# Side-chain choices in an antibody Fv against HcpA

The target was beta-lactamase HcpA: MYRTGKGIKQDDFKAVKFYQKACDLKSGSGCFNLGIMYRTGKGIKQDDFKAVKFYQKACDLKSGSGCVNLGFMYELARALNKMILKQ

The starting Fv, numbered sequentially along each chain, was: VH: QVQLVQSGGGVVQPRRSLRLSCAASGFDFSVSGMHWVRQAPGKGLEWVAVIGNGKLPTYYADSVKGRFTVSRDNSKNTLYLQMNSLRAEDTSVYYCARALRVLQPDGVVDPVIDTWGQGTLVTVSS VL: QPVLTQPPSASGSPGQRVTISCSGSSSIIGRLYINWYQQLPGTAPKLLIYSNNKRPSGVPDRFSGSKSGTSASLAISGLQSEDEAVYYCAATYYIDELYVVFGGGTKLTVL

Here is the predicted structure of the unmutated complex.
Amino acid sequence: MYRTGKGIKQDDFKAVKFYQKACDLKSGSGCFNLGIMYRTGKGIKQDDFKAVKFYQKACDLKSGSGCVNLGFMYELARALNKMILKQ
Amino acid sequence: QVQLVQSGGGVVQPRRSLRLSCAASGFDFSVSGMHWVRQAPGKGLEWVAVIGNGKLPTYYADSVKGRFTVSRDNSKNTLYLQMNSLRAEDTSVYYCARALRVLQPDGVVDPVIDTWGQGTLVTVSS
Amino acid sequence: QPVLTQPPSASGSPGQRVTISCSGSSSIIGRLYINWYQQLPGTAPKLLIYSNNKRPSGVPDRFSGSKSGTSASLAISGLQSEDEAVYYCAATYYIDELYVVFGGGTKLTVL
């Protein structure tokens, strides 16, 4: 069980390590799941910049999930910029 | 209010080309994923293509791959479908559609077609 | 590519409850979210249910969706004559490509 909604802390750490290795080996799904771990903060410190980085890498490796999550992050960034400009 | 207004349909001979247009308003077109879906007369819905925002890739149904090209012009808020080498079996009402990105509890983002244009009929007939 | 299978037709009388099934051909459907579309005669499809069981604003609560494993169901309670339409289930596949799968559609007749 490398990624779950109910894993123990050790299981989440193992999942992050596994996904990092898979992503280093050019697995699109590995990069995508690593991005999920960074965005949710499961098994690693939450970091949206790293999530975007790994979604981009997943998308470049033809992961549909990676591309969709990358698009979502762009959409959020656009919405935040609009909020700032309203001031 | 989200609107998708389509144009460009008509009757065309086999092996000819046609370009469909879909003008968008009421949402941020530049960051939205956009789809084409078609429906042959009396038949069900068939997905055709998707184009993402920015640098995201396009995808096509096998039935149209190599013949159809989806594109967008964000400065005009307009989605296009270029249909080349048309065949009788391409006869359909063509819908453009917007997909929302729905964040799910597990962190996965699921694209959902939520808004459709009015449809435009393409008839390929000799 | 996964397939979504629907009965070609369904019927009911006003006030009744009807259900429309949507069966997935692959275990992958169990990991995807099911959406439902209503297509009234001569009109574009309209989103009715998304994420298995959520209603967009403006859709009456007599429409409901559910999913168990690779099977999904649309329920319509308090059936009305204006519910006569074709209903499609759909899922977006996005693991290594991106495409949308539609079921074959169910024509609902209101008697």

Nothing was tested at the bench; all structures and effects on binding were predicted by a model.

## CDR-H3 and the light-chain loops

The first design, heavy R101D/V108Q, ranked far lower than the start. In CDR-H3, R101 had packed against target G71 and F72 and formed a salt bridge with E75, while V108 had grazed target F32, I36 and N69. The new complex could not be modelled with confidence. Aspartate plausibly repelled E75, but glutamine's share in the result was unknown.

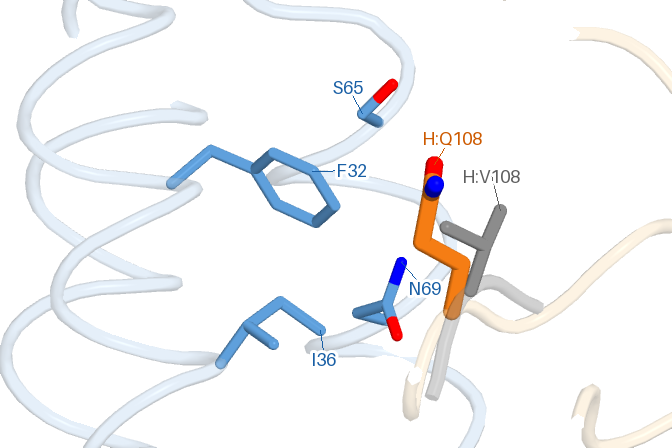
Heavy V108Q near target F32, I36 and N69, with the old side chain gray, the new one orange and target residues blue. In every panel, a dashed line is a polar contact in that particular model; the text follows the consensus of the predictions, so the two can differ.

With light G30E/E97S, predicted binding was improved, and this design became the current lead. Position 30 in CDR-L1 had no stable target contact before or after, and position 97 in CDR-L3 only brushed target K62 and G64 as either residue. Neighboring light L98 did gain packing against target V68. The loop may have settled differently, though neither replacement could be credited alone.

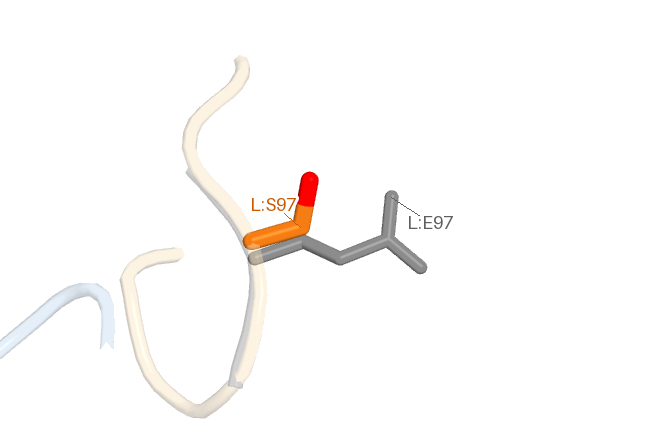
Light E97S, with no target residue close enough to be drawn.

## The acidic and hydrophobic contacts

Heavy D28N with light I95V was inferior by the score to the current lead. D28, in CDR-H1, had formed salt bridges with target R78 and K82, whereas neutral asparagine held no lasting contact. Light I95 had shared a backbone hydrogen bond with target G64, but valine merely skimmed S63 and G64. Hydrogen bonds from heavy S30 to target R78 and from the heavy G107 backbone to target N69 also disappeared. Both ends of the interface had loosened, so either replacement could have been responsible.

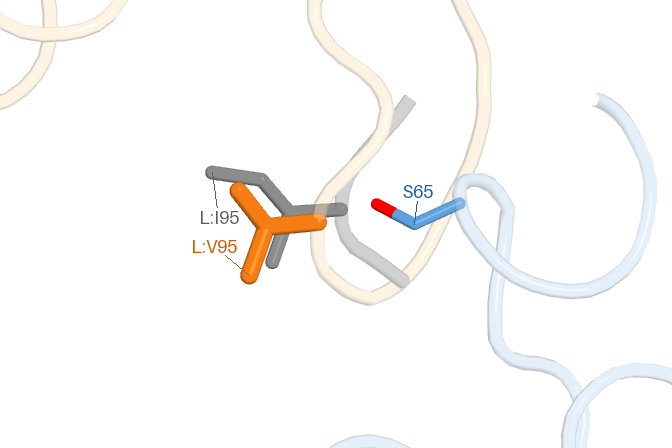
Light I95V beside target S65.

Predicted affinity fell sharply for heavy V108I with light D96Y, and no reliable binding mode emerged. V108 had rested against target F32 in the current lead, and D96, in CDR-L3, had lain at the fringe of target K62 and G64. Both replacements added bulk and one removed a charge, but the old contacts did not reveal which mattered.

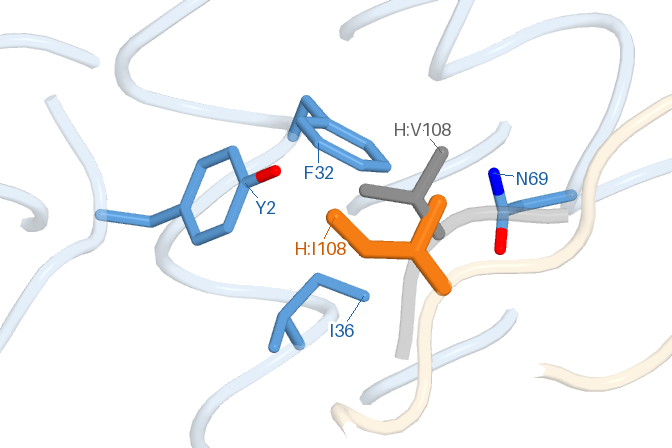
Heavy V108I among target Y2, F32, I36 and N69.

Heavy R101L, made alone, was computed to be strongly unfavorable, and the model could not place the antibody confidently. Leucine was chemically suited to packing against target G71 and F72, but it could not reproduce arginine's salt bridge with target E75. In this background, the interface seemed to depend on that charge pair.

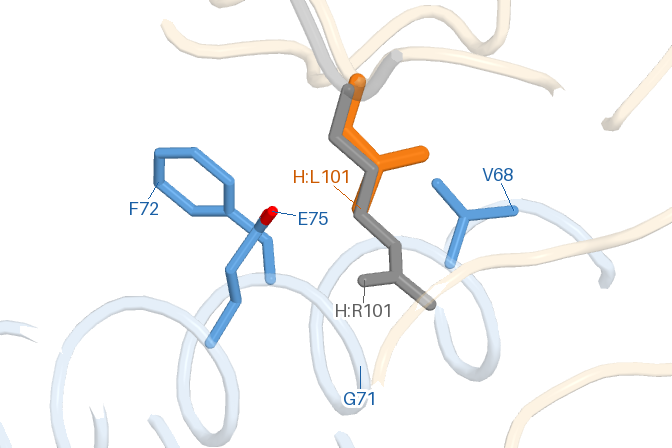
Heavy R101L near target V68, G71, F72 and E75.

The heavy V31E/Y59W design ranked far below the current lead. E31, in CDR-H1, kept valine's packing against target E75 and R78 and added a salt bridge to R78. In CDR-H2, W59 packed against target G64 and C67, where tyrosine had only grazed C67. Yet the hydrogen bonds from heavy S30 to target R78 and heavy G107 to target N69 were lost. An acid beside E75 may have been costly, or the larger ring may have shifted the antibody. Either way, new contacts had not guaranteed a better design.

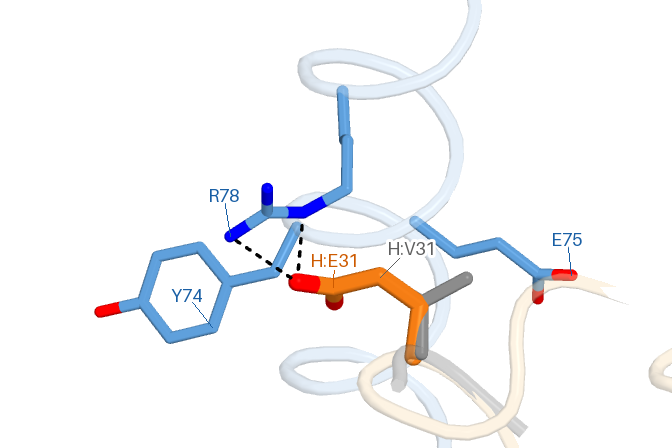
Heavy V31E beside target Y74, E75 and R78.

## CDR-L3 at target G64 and S65

Predicted affinity rose with light Y94T, which was carried into the current lead. Tyrosine had packed against target S65 and hydrogen-bonded to it through the backbone. Threonine kept those interactions, added a backbone hydrogen bond and packing with target G64, and made a further hydrogen bond to S65. Its short side chain and hydroxyl apparently suited a close approach to these small residues at the start of a target helix.

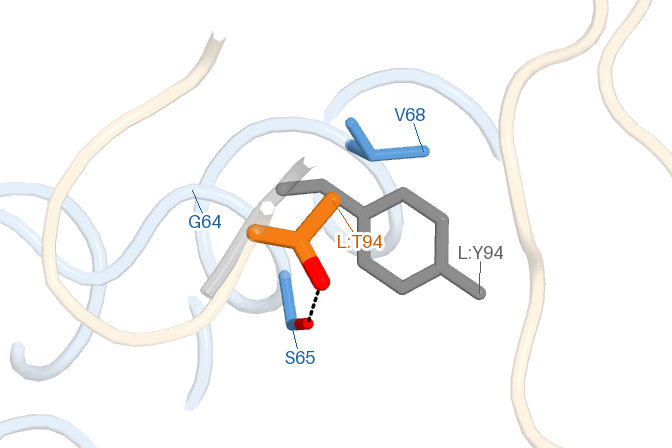
Light Y94T near target G64, S65 and V68.

Light T94R/D96G greatly reduced predicted binding and left the complex without a trustworthy model. The replacements removed the threonine fitted against target G64 and S65, along with an aspartate in marginal contact with target K62. Both made the loop more positive near that lysine, and glycine could have made it more flexible, but these remained possible explanations only.

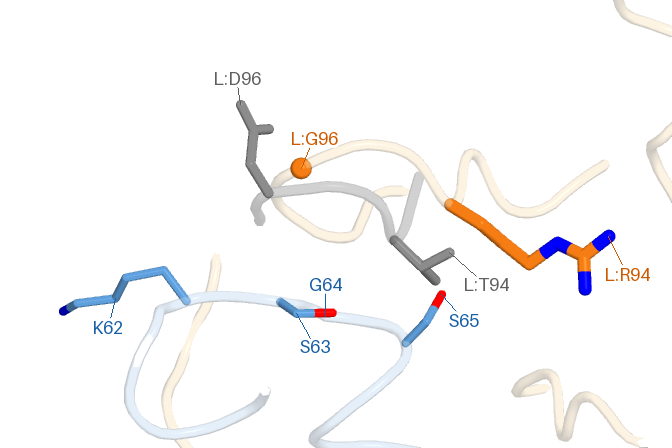
Light T94R/D96G near target K62, S63, G64 and S65.

## The heavy-chain loops and the helical face

Predicted binding was essentially unchanged by heavy V31Y/P111M, so the current lead stood. Tyrosine extended valine's packing on target E75 and R78 to include Y74, while methionine, in CDR-H3, lay against target V68 as proline had. Heavy D28 lost its packing against target R78. Larger uncharged side chains thus fitted at these sites without a net benefit.

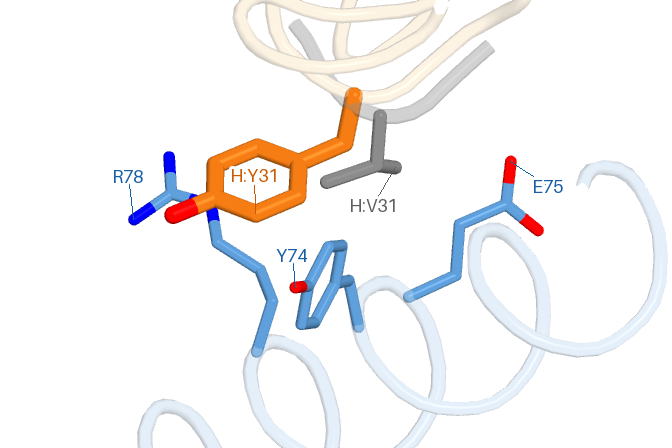
Heavy V31Y beside target Y74, E75 and R78.

Heavy D106S ranked lower than the current lead. This CDR-H3 aspartate had only brushed target I36 and T40, and serine made no consistent contact. So small a change in contacts did not explain the result, although aspartate may have helped through loop shape or longer-range electrostatics.

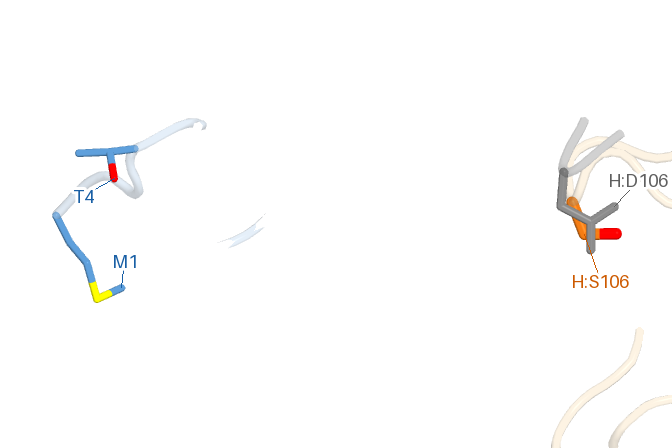
Heavy D106S with target M1 and T4.

Heavy S32K with light I28Y was superior by the score and became the current lead. S32, in CDR-H1, had made no stable target contact, but the longer, positive lysine reached target E75, packing against it and forming a salt bridge. Light position 28 remained out of steady contact as either residue. Lysine was the likelier contributor, although no design separated the two.

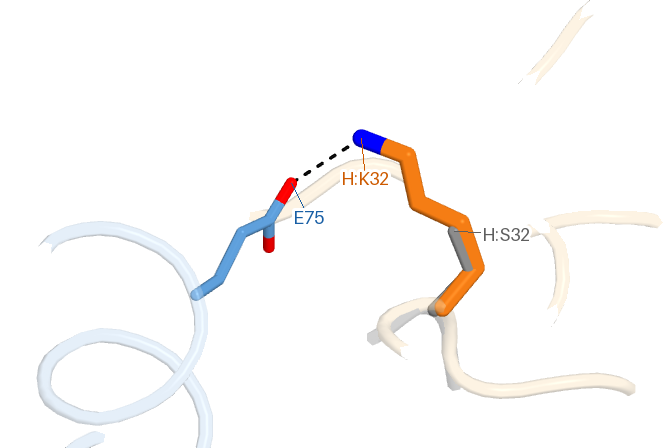
Heavy S32K beside target E75.

Heavy G33F/R101L was computed to be favorable, and both replacements were kept in the current lead. G33, in CDR-H1, had lacked a lasting target contact, whereas phenylalanine packed against target V68 and G71. L101 retained arginine's packing on target G71 and F72 but gave up its salt bridge to E75. Heavy K32 kept its own bridge to E75 while losing its packing there. Elsewhere, heavy S30 hydrogen-bonded to target R78, heavy V31 reached target Y74, and heavy N53 hydrogen-bonded to the backbone of target G71.

R101L had ranked far lower when made alone in an earlier background. Now K32 probably satisfied E75, freeing position 101 to form a hydrophobic patch with F33. The value of a replacement evidently depended on the residues around it.

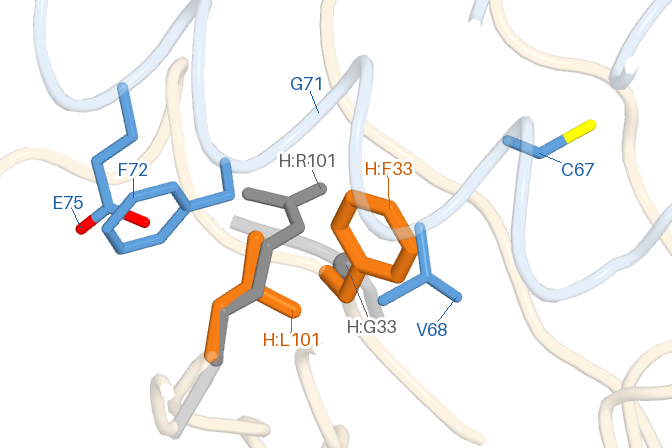
Heavy G33F/R101L near target C67, V68, G71, F72 and E75.

## The rim of the interface

Light S97N ranked about level with the current lead and was not adopted. Asparagine, like serine, only skimmed target K62 and G64, so exchanging one small polar side chain for another changed little.

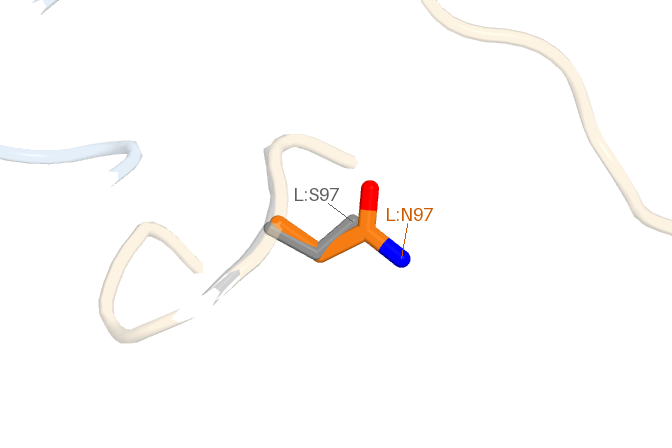
Light S97N, with no target residue near enough to be shown.

For heavy D28E/L103D, predicted affinity stayed about the same, and neither replacement was retained. Glutamate preserved the salt bridges to target R78 and K82, suggesting that charge mattered more than length at position 28. In CDR-H3, D103 still packed against target F72, as leucine had, and added a salt bridge to target R39. That gain may have been offset by the loss of heavy S30's hydrogen bond to target R78, or by the cost of placing a charge against an aromatic ring.

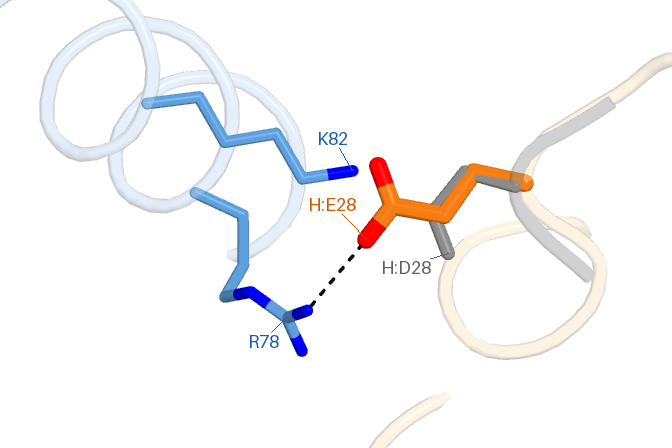
Heavy D28E beside target R78 and K82.

Heavy V31M with light T94K was computed to be roughly neutral, leaving the current lead in place. Methionine covered target Y74, E75 and R78 just as valine had. Lysine lost threonine's additional hydrogen bond to target S65, but kept the backbone bonds and packing with G64 and S65 and reached V68. Heavy L56 also gained packing on target Y74. A long, positive side chain could therefore fit at light 94, which cautioned against blaming arginine alone for the T94R/D96G result.

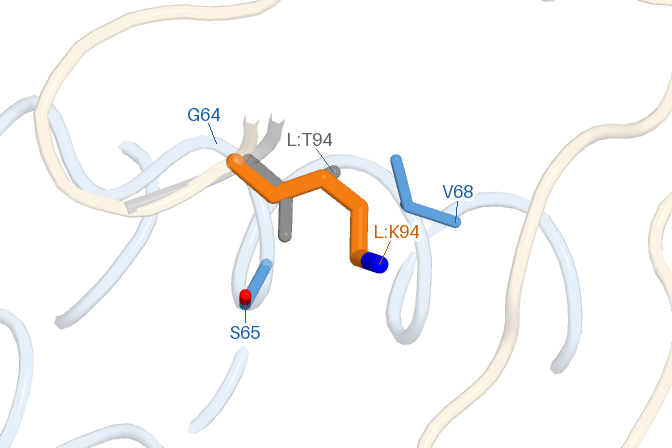
Light T94K near target G64, S65 and V68.

Predicted binding was much reduced by heavy D106G with light D96Y. Heavy position 106 grazed target I36 before and after, as light position 96 did target K62, and light S97 even gained a backbone hydrogen bond to target G64. The contacts did not account for the drop. Both replacements removed a negative charge, which may have mattered against a target rich in lysine.

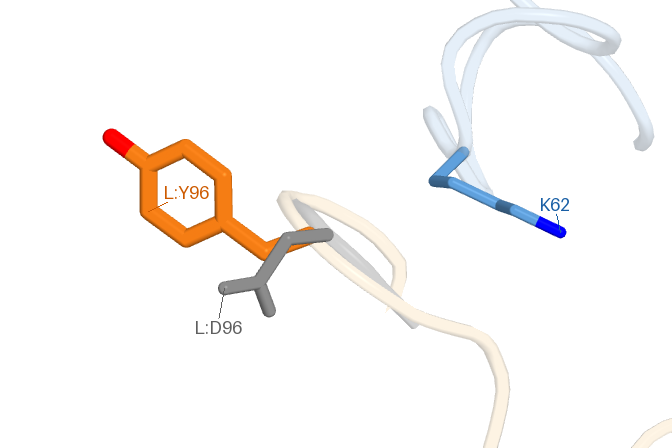
Light D96Y beside target K62.

Heavy G107I with light D96L was far inferior by the score, and no dependable complex was predicted. The backbone of G107, in CDR-H3, had hydrogen-bonded to target N69, and a branched side chain could have crowded the site or distorted the loop. However, light D96, at the edge of target K62, was lost as well. Every design that replaced it had ranked far lower, though always alongside another replacement.

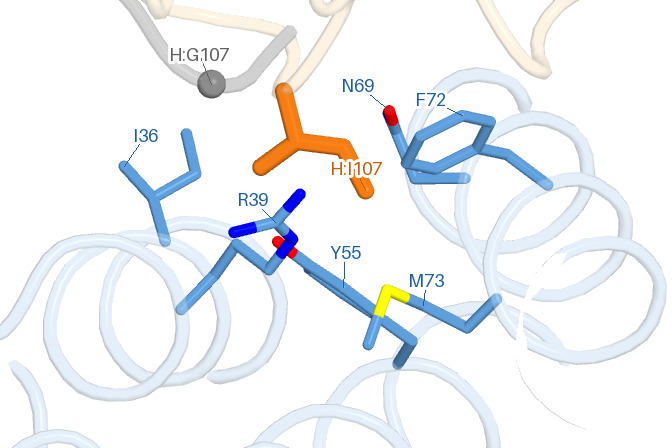
Heavy G107I among target I36, R39, Y55, N69, F72 and M73.

## What the target wanted from a binder

The best design overall carried heavy S32K/G33F/R101L and light I28Y/G30E/Y94T/E97S. It ranked far higher than the start, with a confidently predicted interface.

Its sequence was: VH: QVQLVQSGGGVVQPRRSLRLSCAASGFDFSVKFMHWVRQAPGKGLEWVAVIGNGKLPTYYADSVKGRFTVSRDNSKNTLYLQMNSLRAEDTSVYYCARALLVLQPDGVVDPVIDTWGQGTLVTVSS VL: QPVLTQPPSASGSPGQRVTISCSGSSSYIERLYINWYQQLPGTAPKLLIYSNNKRPSGVPDRFSGSKSGTSASLAISGLQSEDEAVYYCAATYTIDSLYVVFGGGTKLTVL

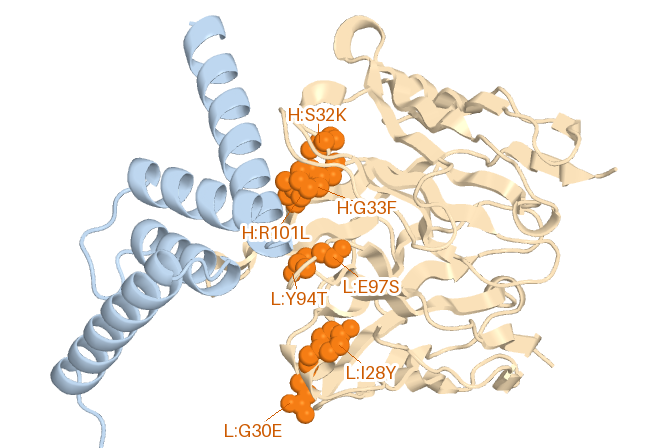
The whole final complex, with the target pale blue, the binder pale orange and side chains that differ from the start as orange spheres.

The predictions favored a hydrophobic center with matched charges beside it. Heavy F33, L101, L103, V109 and P111, together with light L98, covered target V68, G71 and F72. Heavy V108 met target F32, and heavy L56 and P57 lay across target C59, C67 and L70. Target E75 called for a positive partner, supplied by heavy K32, while target R78 and K82 suited an acid at heavy 28. Uncharged side chains of several sizes fitted at heavy 31.

The favored hydrogen bonds ran from heavy S30 to target R78, from heavy N53 to target G71, and from the backbones of heavy G107 and V109 to target N69. At light 94, threonine was preferred to tyrosine against target G64 and S65, and lysine appeared tolerable.

The predictions argued against leaving target E75 without a positive partner or replacing heavy D106. On the weaker evidence of paired replacements, they also discouraged acids near E75, a neutral residue at heavy 28, added bulk at heavy 107 or 108, and the loss of light D96, however marginal its contact looked.